Q: The target is the transcriptional coactivator p15 (PC4) C-terminal domain-containing protein from Planctomycetota, with this sequence: MTTNPSTTNSSNQPVSEVRDGAIKIAIFRNEPKQEGDRPRYSGKLTRSYRDASGDWHDTEYLSGTEFLRAARLMEKAYDAEIEQRAADKDAGPEPSV

The starting minibinder is: MSEEEVERFGKALSRLSPRRGKIFMSLPPENRNSMALALQVVVFLRNGVSPEKLRKMADKMSPKNGKEFRKFVKAAEEEQ

Predicted complex (target, then binder):
Amino acid sequence: MTTNPSTTNSSNQPVSEVRDGAIKIAIFRNEPKQEGDRPRYSGKLTRSYRDASGDWHDTEYLSGTEFLRAARLMEKAYDAEIEQRAADKDAGPEPSV
Amino acid sequence: MSEEEVERFGKALSRLSPRRGKIFMSLPPENRNSMALALQVVVFLRNGVSPEKLRKMADKMSPKNGKEFRKFVKAAEEEQ
Repeated sequence: MTTNPSTTNSSNQPVSEVRDGAIKIAIFRNEPKQEGDRPRYSGKLTRSYRDASGDWHDTEYLSGTEFLRAARLMEKAYDAEIEQRAADKDAGPEPSV
Repeated sequence: MSEEEVERFGKALSRLSPRRGKIFMSLPPENRNSMALALQVVVFLRNGVSPEKLRKMADKMSPKNGKEFRKFVKAAEEEQ
């Protein structure tokens, strides 16, 4: 039970996520290196599966109708991007950055 | 779609939506053609293009791409 977490904060955690069952897109915010620049957002699309031993894994490979579901999630990610930019504009330029 | 056409699709997508563009470019290269076809189907349907028109578009594609495009159109109709 003893853990020694170095405070190596691997805390690049997503700021949002959209999913359709096992398929998900995680959205990450990357802070700008220069003051005044806007933050950058990136996304990662993965599919979760459980192997024969019951262990969960993520893969970037898709097949069959999984592509259609992923395409719909990409449209949701676009809608979320639009909403984020609208929220940033209402709150004024980057109040938390 | 050729690899060159897939690359152009990804660049165009990135101009409209950097988020979607980065997601598309993070896919394994062998999955990008299928993803581009699926995304086109979803976007066209969202913009009101009928499934019948999409099938006519598939007739103008290579046999391989047309077959896969039609499968996506059919799957999308069944989810309606």

A: All structures and binding changes discussed here are computer predictions, not laboratory measurements.

Q: I'm tempted to drop the binder mutation p.Pro28Arg. Would that mean missing a better binder?

A: No, drop it; predicted binding declines. The binder's loop residue Pro28 rests against target Glu60 and Tyr61. Arginine hydrogen-bonds to Tyr61 but leaves Glu60, and binder Asn31 loses Tyr61. Proline's rigid ring may help hold this loop in place.

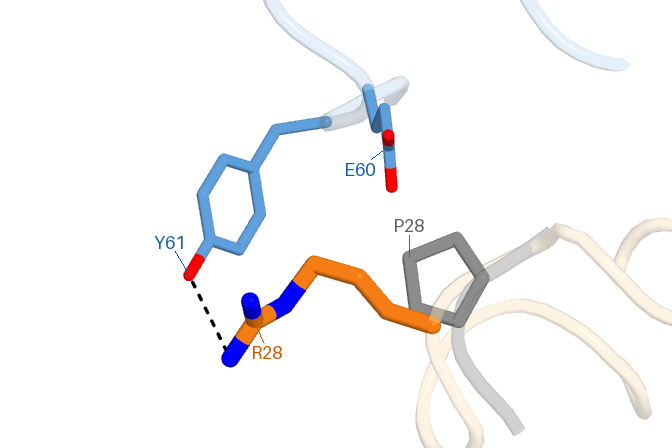
Close-up of p.Pro28Arg with target Glu60 and Tyr61, showing the old side chain in gray, the new one in orange and target residues in blue. Each close-up shows one of several predicted models, with close polar atoms joined by dashes; the text follows the consensus of the predictions, so the two can differ.

Q: With p.Ser26Ala, does the binder become less sticky toward the target?

A: No, it is predicted to be about equally sticky. Either residue in helix 2 only grazes target Glu60, so the hydroxyl seems dispensable. We keep the starting design.

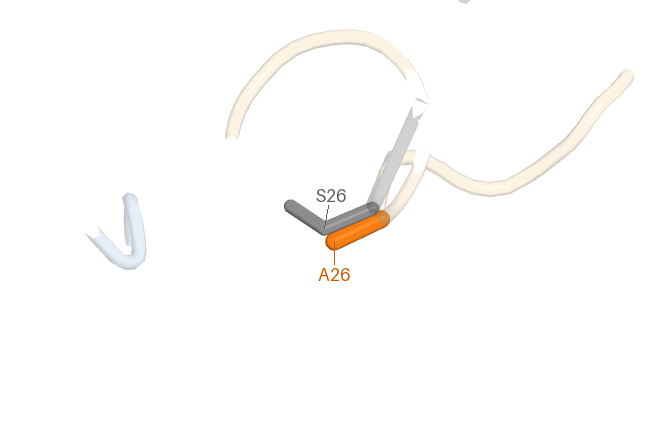
Close-up of p.Ser26Ala, with no target residue near enough to draw.

Q: Characterise the effect of p.Glu30Val/p.Phe72Leu on binding.

A: Unfavourable: modelled binding suffers. In helix 5, binder Phe72 lies against target Phe67 and Leu68, whereas the smaller leucine only brushes Gly64 and Leu68. Binder position 30 also loses its faint contact with target Tyr61. Reduced hydrophobic packing is a plausible cause, though the two mutations aren't separated.

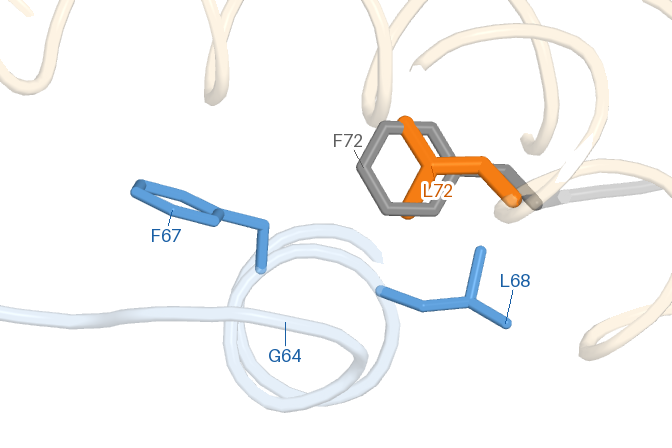
Close-up of p.Phe72Leu with target Gly64, Phe67 and Leu68.

Q: Does p.Leu16Arg/p.Asn65Asp improve binding?

A: Yes, it is predicted to, and this becomes the best design so far. The contacts don't explain why. Binder position 16, in helix 1, skims target Tyr78 before and after, and position 65, in helix 5, makes no lasting contact either way. Both mutations carry forward.

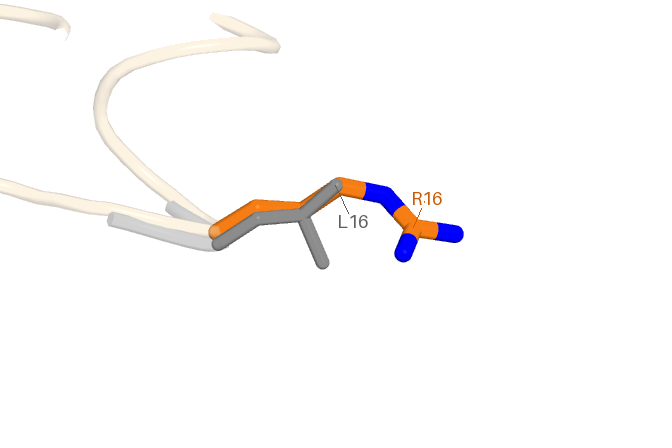
Close-up of p.Leu16Arg, with no target residue near enough to draw.

Q: Report the expected outcome of p.Phe24Leu relative to the best design so far.

A: Likely impaired. Binder Phe24 in helix 2 just reaches target Met74, and leucine loses that contact. So little is lost directly that the ring may matter more for supporting the binder's own helices.

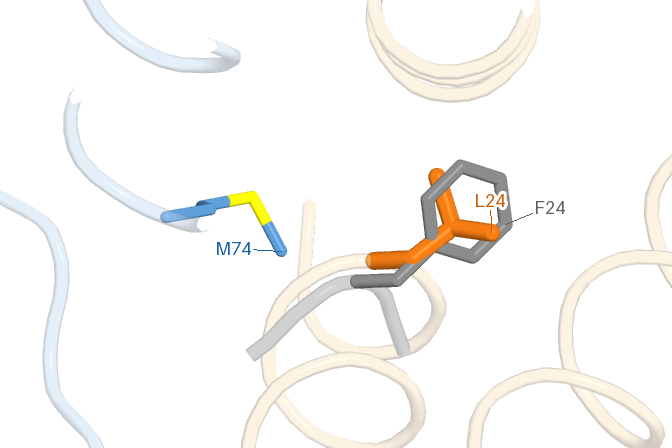
Close-up of p.Phe24Leu with target Met74.

Q: Does p.Arg19Lys/p.Ala76Glu enhance binding?

A: No, it reduces predicted binding. Binder Arg19 in helix 2 contacts target Tyr41, Ala77 and Glu81, and hydrogen-bonds to the Ala77 backbone. Lysine picks up target Ser42 but loses Ala77 altogether. In helix 5, binder position 76 trades a nonpolar contact with target Leu68 for a salt bridge to Arg72. Either loss could be responsible, and a few gains elsewhere don't compensate.

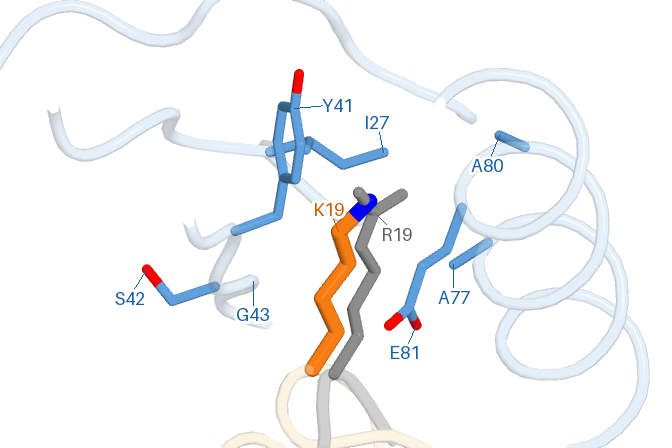
Close-up of p.Arg19Lys with target residues including Tyr41, Ser42, Ala77 and Glu81.

Q: Would dropping p.Arg20Leu/p.Val42Met mean missing a better binder?

A: No, it is expected to bind about the same, so it isn't kept. Binder Leu20 retains arginine's contacts with target Met74 and Tyr78 but gives up the salt bridge to Glu75, which binder Arg16 now supplies. In helix 3, binder Met42 adds target Leu68 to valine's partners, Ala71 and Arg72. Gains and losses may cancel.

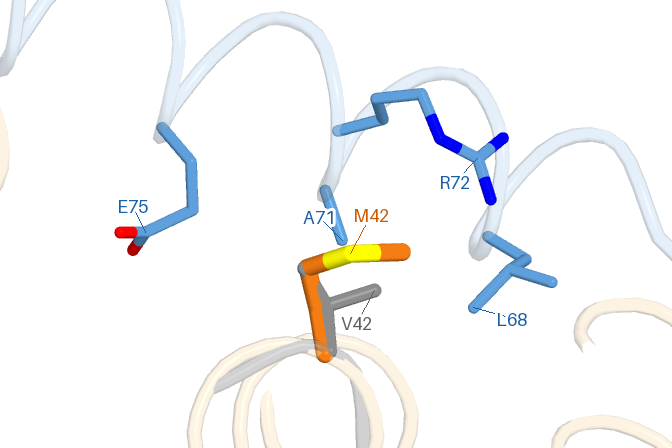
Close-up of p.Val42Met with target Leu68, Ala71, Arg72 and Glu75.

Q: Does p.Arg16Ser make the binder less sticky?

A: No, predicted stickiness is much the same. Like arginine, binder Ser16 grazes target Tyr78, and it also brushes Arg85. The earlier gain therefore seems not to require arginine, and could come from removing binder Leu16 or introducing Asp65. Arg16 stays.

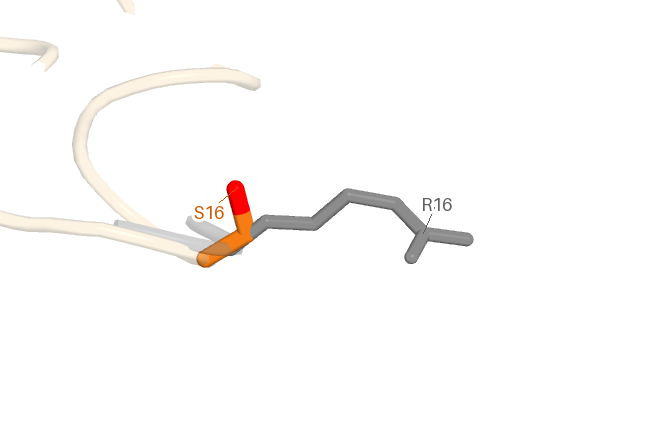
Close-up of p.Arg16Ser, with no target residue near enough to draw.

Q: How would you characterise p.Ser26Arg/p.Val42Glu?

A: Strongly unfavourable: computed binding falls sharply. Binder Arg26 gains a hydrogen bond to the backbone of target Gly43, while binder Glu42 keeps valine's contacts and adds a salt bridge to target Arg72. These gains don't explain the decline. Stripping water from two new charges may cost more than their bonds repay.

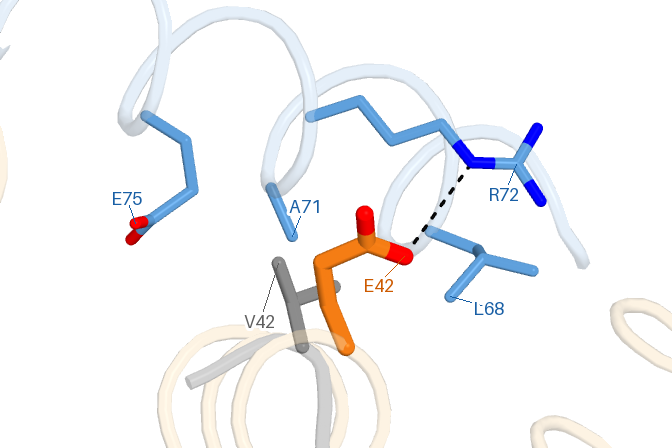
Close-up of p.Val42Glu with target Leu68, Ala71, Arg72 and Glu75.

Q: Does p.Ile23Trp/p.Val42Ile improve binding?

A: No, predicted binding is far worse. Binder Ile23 in helix 2 nestles among target Ile25, Gly43, Leu45 and Met74. Tryptophan loses Ile25, and binder Pro28 and Asn31 come away from the target loop around Tyr61. Binder Ile42 adds contacts with target Leu68 and Glu75. The bulky tryptophan may wedge the surfaces apart, but it isn't tested alone.

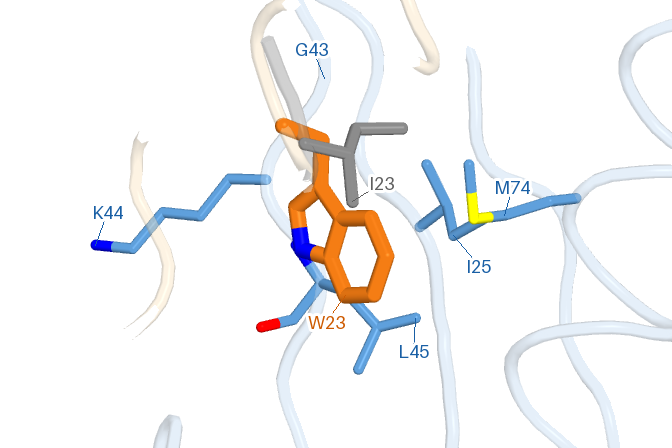
Close-up of p.Ile23Trp with target residues including Ile25, Gly43, Leu45 and Met74.

Q: What is the expected outcome of p.Arg19Glu/p.Val42Ser?

A: Likely impaired relative to the best design so far. Binder Glu19 forms a salt bridge with target Arg85, but loses Tyr41 and Ala77 and puts a negative charge beside Glu81. Binder Ser42 hardly reaches target Ala71 and Arg72, and binder Phe72 loses target Leu68. Repulsion and thinner packing could both contribute.

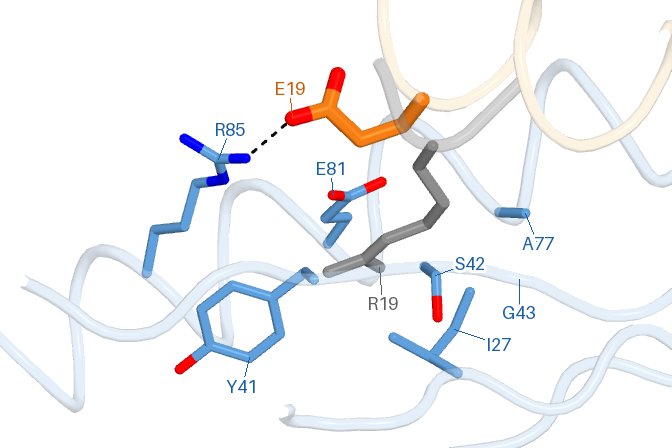
Close-up of p.Arg19Glu with target residues including Tyr41, Ala77, Glu81 and Arg85.

Q: Does p.Leu13Met enhance binding?

A: No, modelled binding is reduced. Either residue in helix 1 has only slight contact with target Met74, but with methionine, binder Ile23 loses target Ile25. The effect may be indirect, through a shift in the binder's packing.

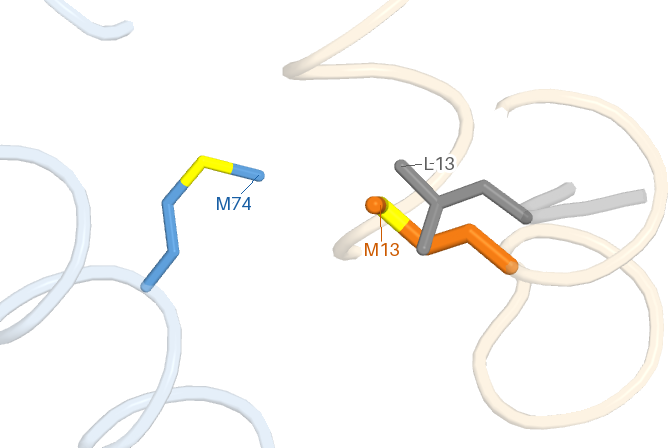
Close-up of p.Leu13Met with target Met74.

Q: Would I miss a better binder by dropping p.Ser17His/p.Ser26Asn?

A: No, predicted binding declines steeply. Binder Ser17, in the loop before helix 2, sits against target Tyr78. Histidine keeps that contact and hydrogen-bonds to target Glu81, but binder Arg19 ends up near the similarly positive target Arg85. Binder Asn26 grazes target Glu60, as serine does. Crowding at position 17 is possible, though the pair leaves the cause open.

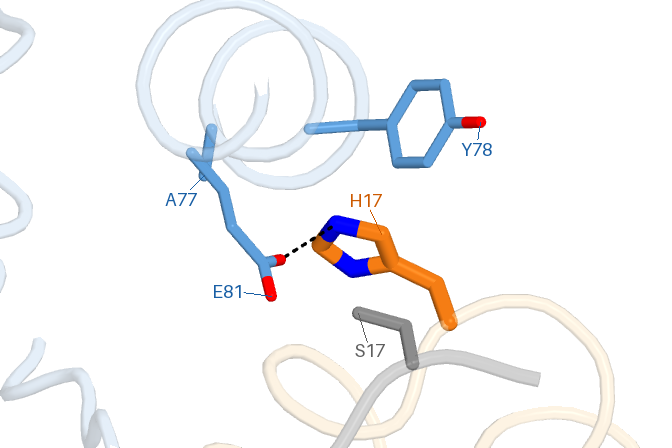
Close-up of p.Ser17His with target Ala77, Tyr78 and Glu81.

Q: With p.Ser17Lys, does the binder become less sticky?

A: Yes, it is predicted to be much less sticky. Lysine still meets target Tyr78, and binder Glu30 even gains a hydrogen bond to target Tyr61, so the contacts don't account for it. Serine often caps the start of a helix, and losing such a cap, or adding bulk, would fit both the lysine and histidine results.

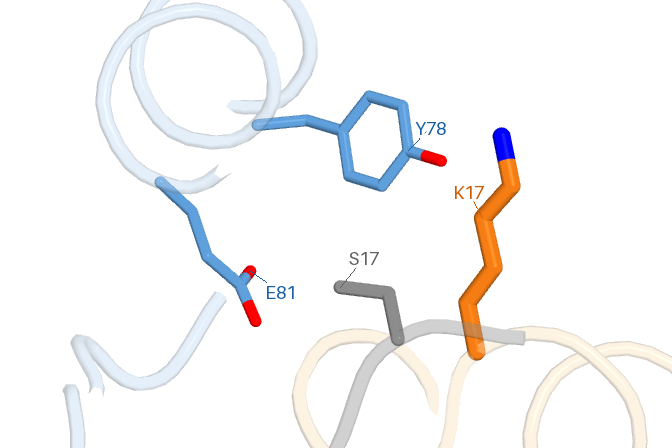
Close-up of p.Ser17Lys with target Tyr78 and Glu81.

Q: Characterise the effect of p.Glu79Leu.

A: Neutral: computed binding is essentially unaltered. In helix 5, binder Glu79 forms a salt bridge with target Arg72, and leucine leans against that arginine instead. Either interaction seems adequate, or neither matters much. Glu79 stays.

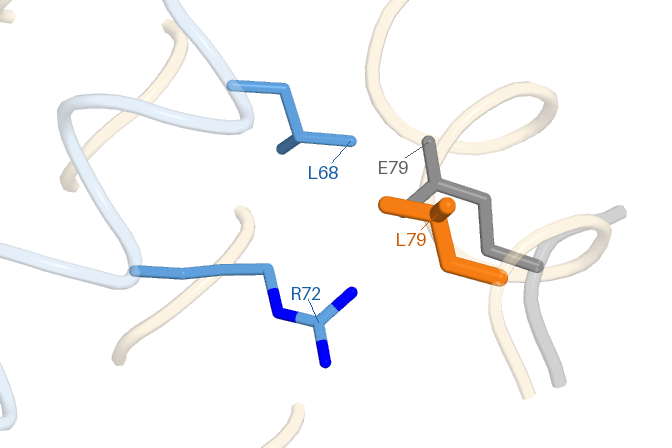
Close-up of p.Glu79Leu with target Leu68 and Arg72.

Q: Does p.Arg20Phe/p.Glu30Tyr improve binding?

A: No, the prediction is far worse, with no reliable bound arrangement from which to read new contacts. Beforehand, binder Arg20 engages target Met74, Glu75 and Tyr78, while binder Glu30 skims target Tyr61. Phenylalanine cannot form arginine's salt bridge, but neither can leucine, which is tolerated alongside Met42. One of the two rings may simply fit poorly.

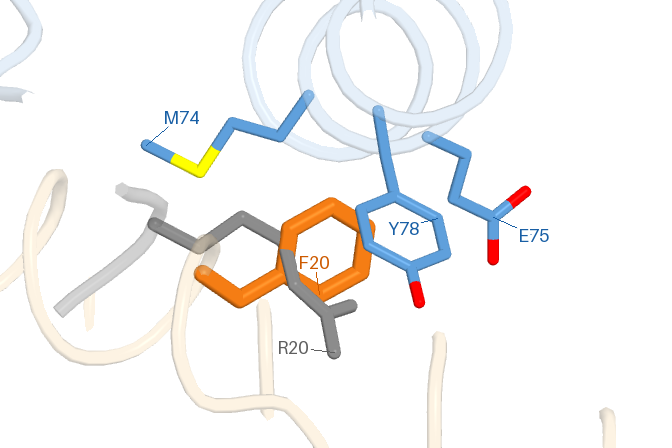
Close-up of p.Arg20Phe with target Met74, Glu75 and Tyr78.

Q: Report the expected outcome of p.Arg20Lys.

A: Likely impaired. Binder Lys20 preserves the contacts with target Met74 and Tyr78 and the salt bridge to Glu75, so no missing contact explains it. Charge alone is apparently not enough, and side-chain shape may matter here.

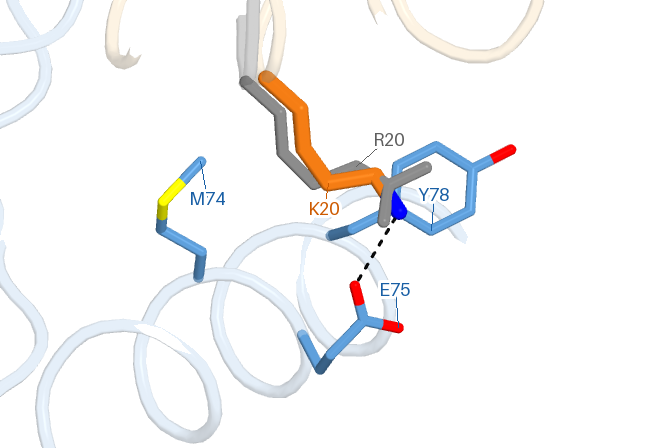
Close-up of p.Arg20Lys with target Met74, Glu75 and Tyr78.

Q: Does p.Arg19Leu enhance binding?

A: Yes, it enhances predicted binding and is carried forward. Binder Leu19 gives up target Tyr41 and the hydrogen bond to Ala77, but still touches Ala77 and Glu81, gains Ile27 and Ser42, and makes a backbone hydrogen bond to Glu81. Binder Val43 also meets target Glu75. This site between the target's strands and helix seems to suit a compact hydrophobic side chain better than a charged one.

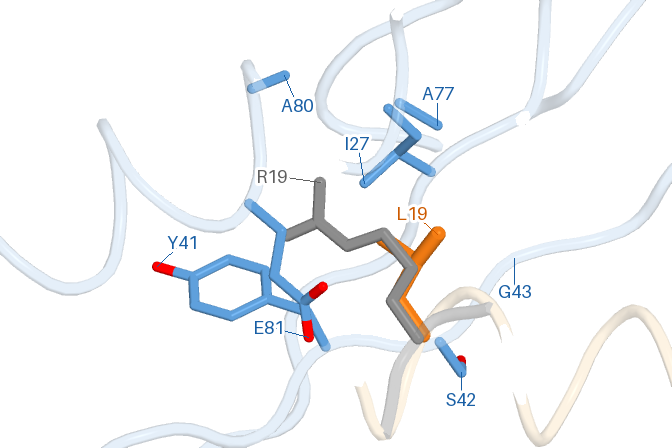
Close-up of p.Arg19Leu with target residues including Ile27, Ser42, Ala77 and Glu81.

Q: Which design is best overall?

A: The one carrying p.Leu16Arg/p.Arg19Leu/p.Asn65Asp. It is predicted to bind far better than the starting design, and its interface is modelled with confidence. Its sequence is: MSEEEVERFGKALSRRSPLRGKIFMSLPPENRNSMALALQVVVFLRNGVSPEKLRKMADKMSPKDGKEFRKFVKAAEEEQ

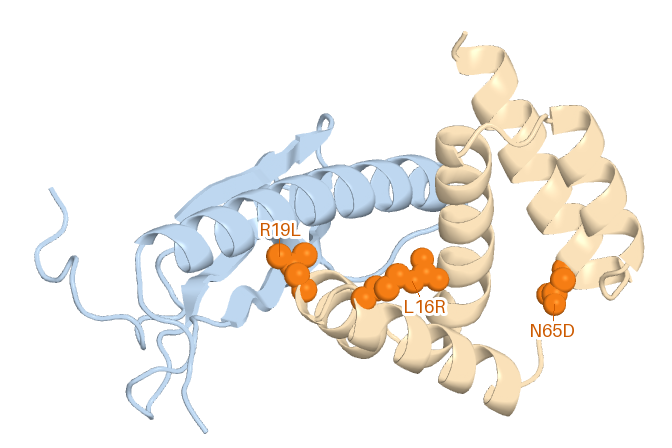
The whole final complex, with the target in pale blue, the binder in pale orange and the side chains that differ from the start as orange spheres.

Q: What does this target want from a binder?

A: The predictions favour a well-fitted hydrophobic centre. Binder Leu19 and Ile23 cover the target's strands and adjoining helix, including Ile27, Ile25 and Leu45. Binder Met35, Ala38, Leu39 and Val42 line the target helix from Phe67 to Glu75, although Val42 is the only one of these four varied. Binder Phe72 and Ala76 cover target Leu68, with the aromatic ring also reaching Phe67.

Around that centre, they favour keeping the binder's small Ser17 beside target Tyr78, rigid Pro28 beside target Glu60, and Leu13 and Phe24 in likely supporting roles. Binder Arg20 and Arg46 complement target Glu75, with Arg46 also reaching Asp79. Binder positions 16 and 79 allow some latitude.

They disfavour larger residues at binder position 17, lysine at 20 and charge at 19. On the less certain evidence of paired mutations, they also argue against extra bulk at 23 and polar residues at 42. An added salt bridge or hydrogen bond is not in itself a sign of better predicted binding.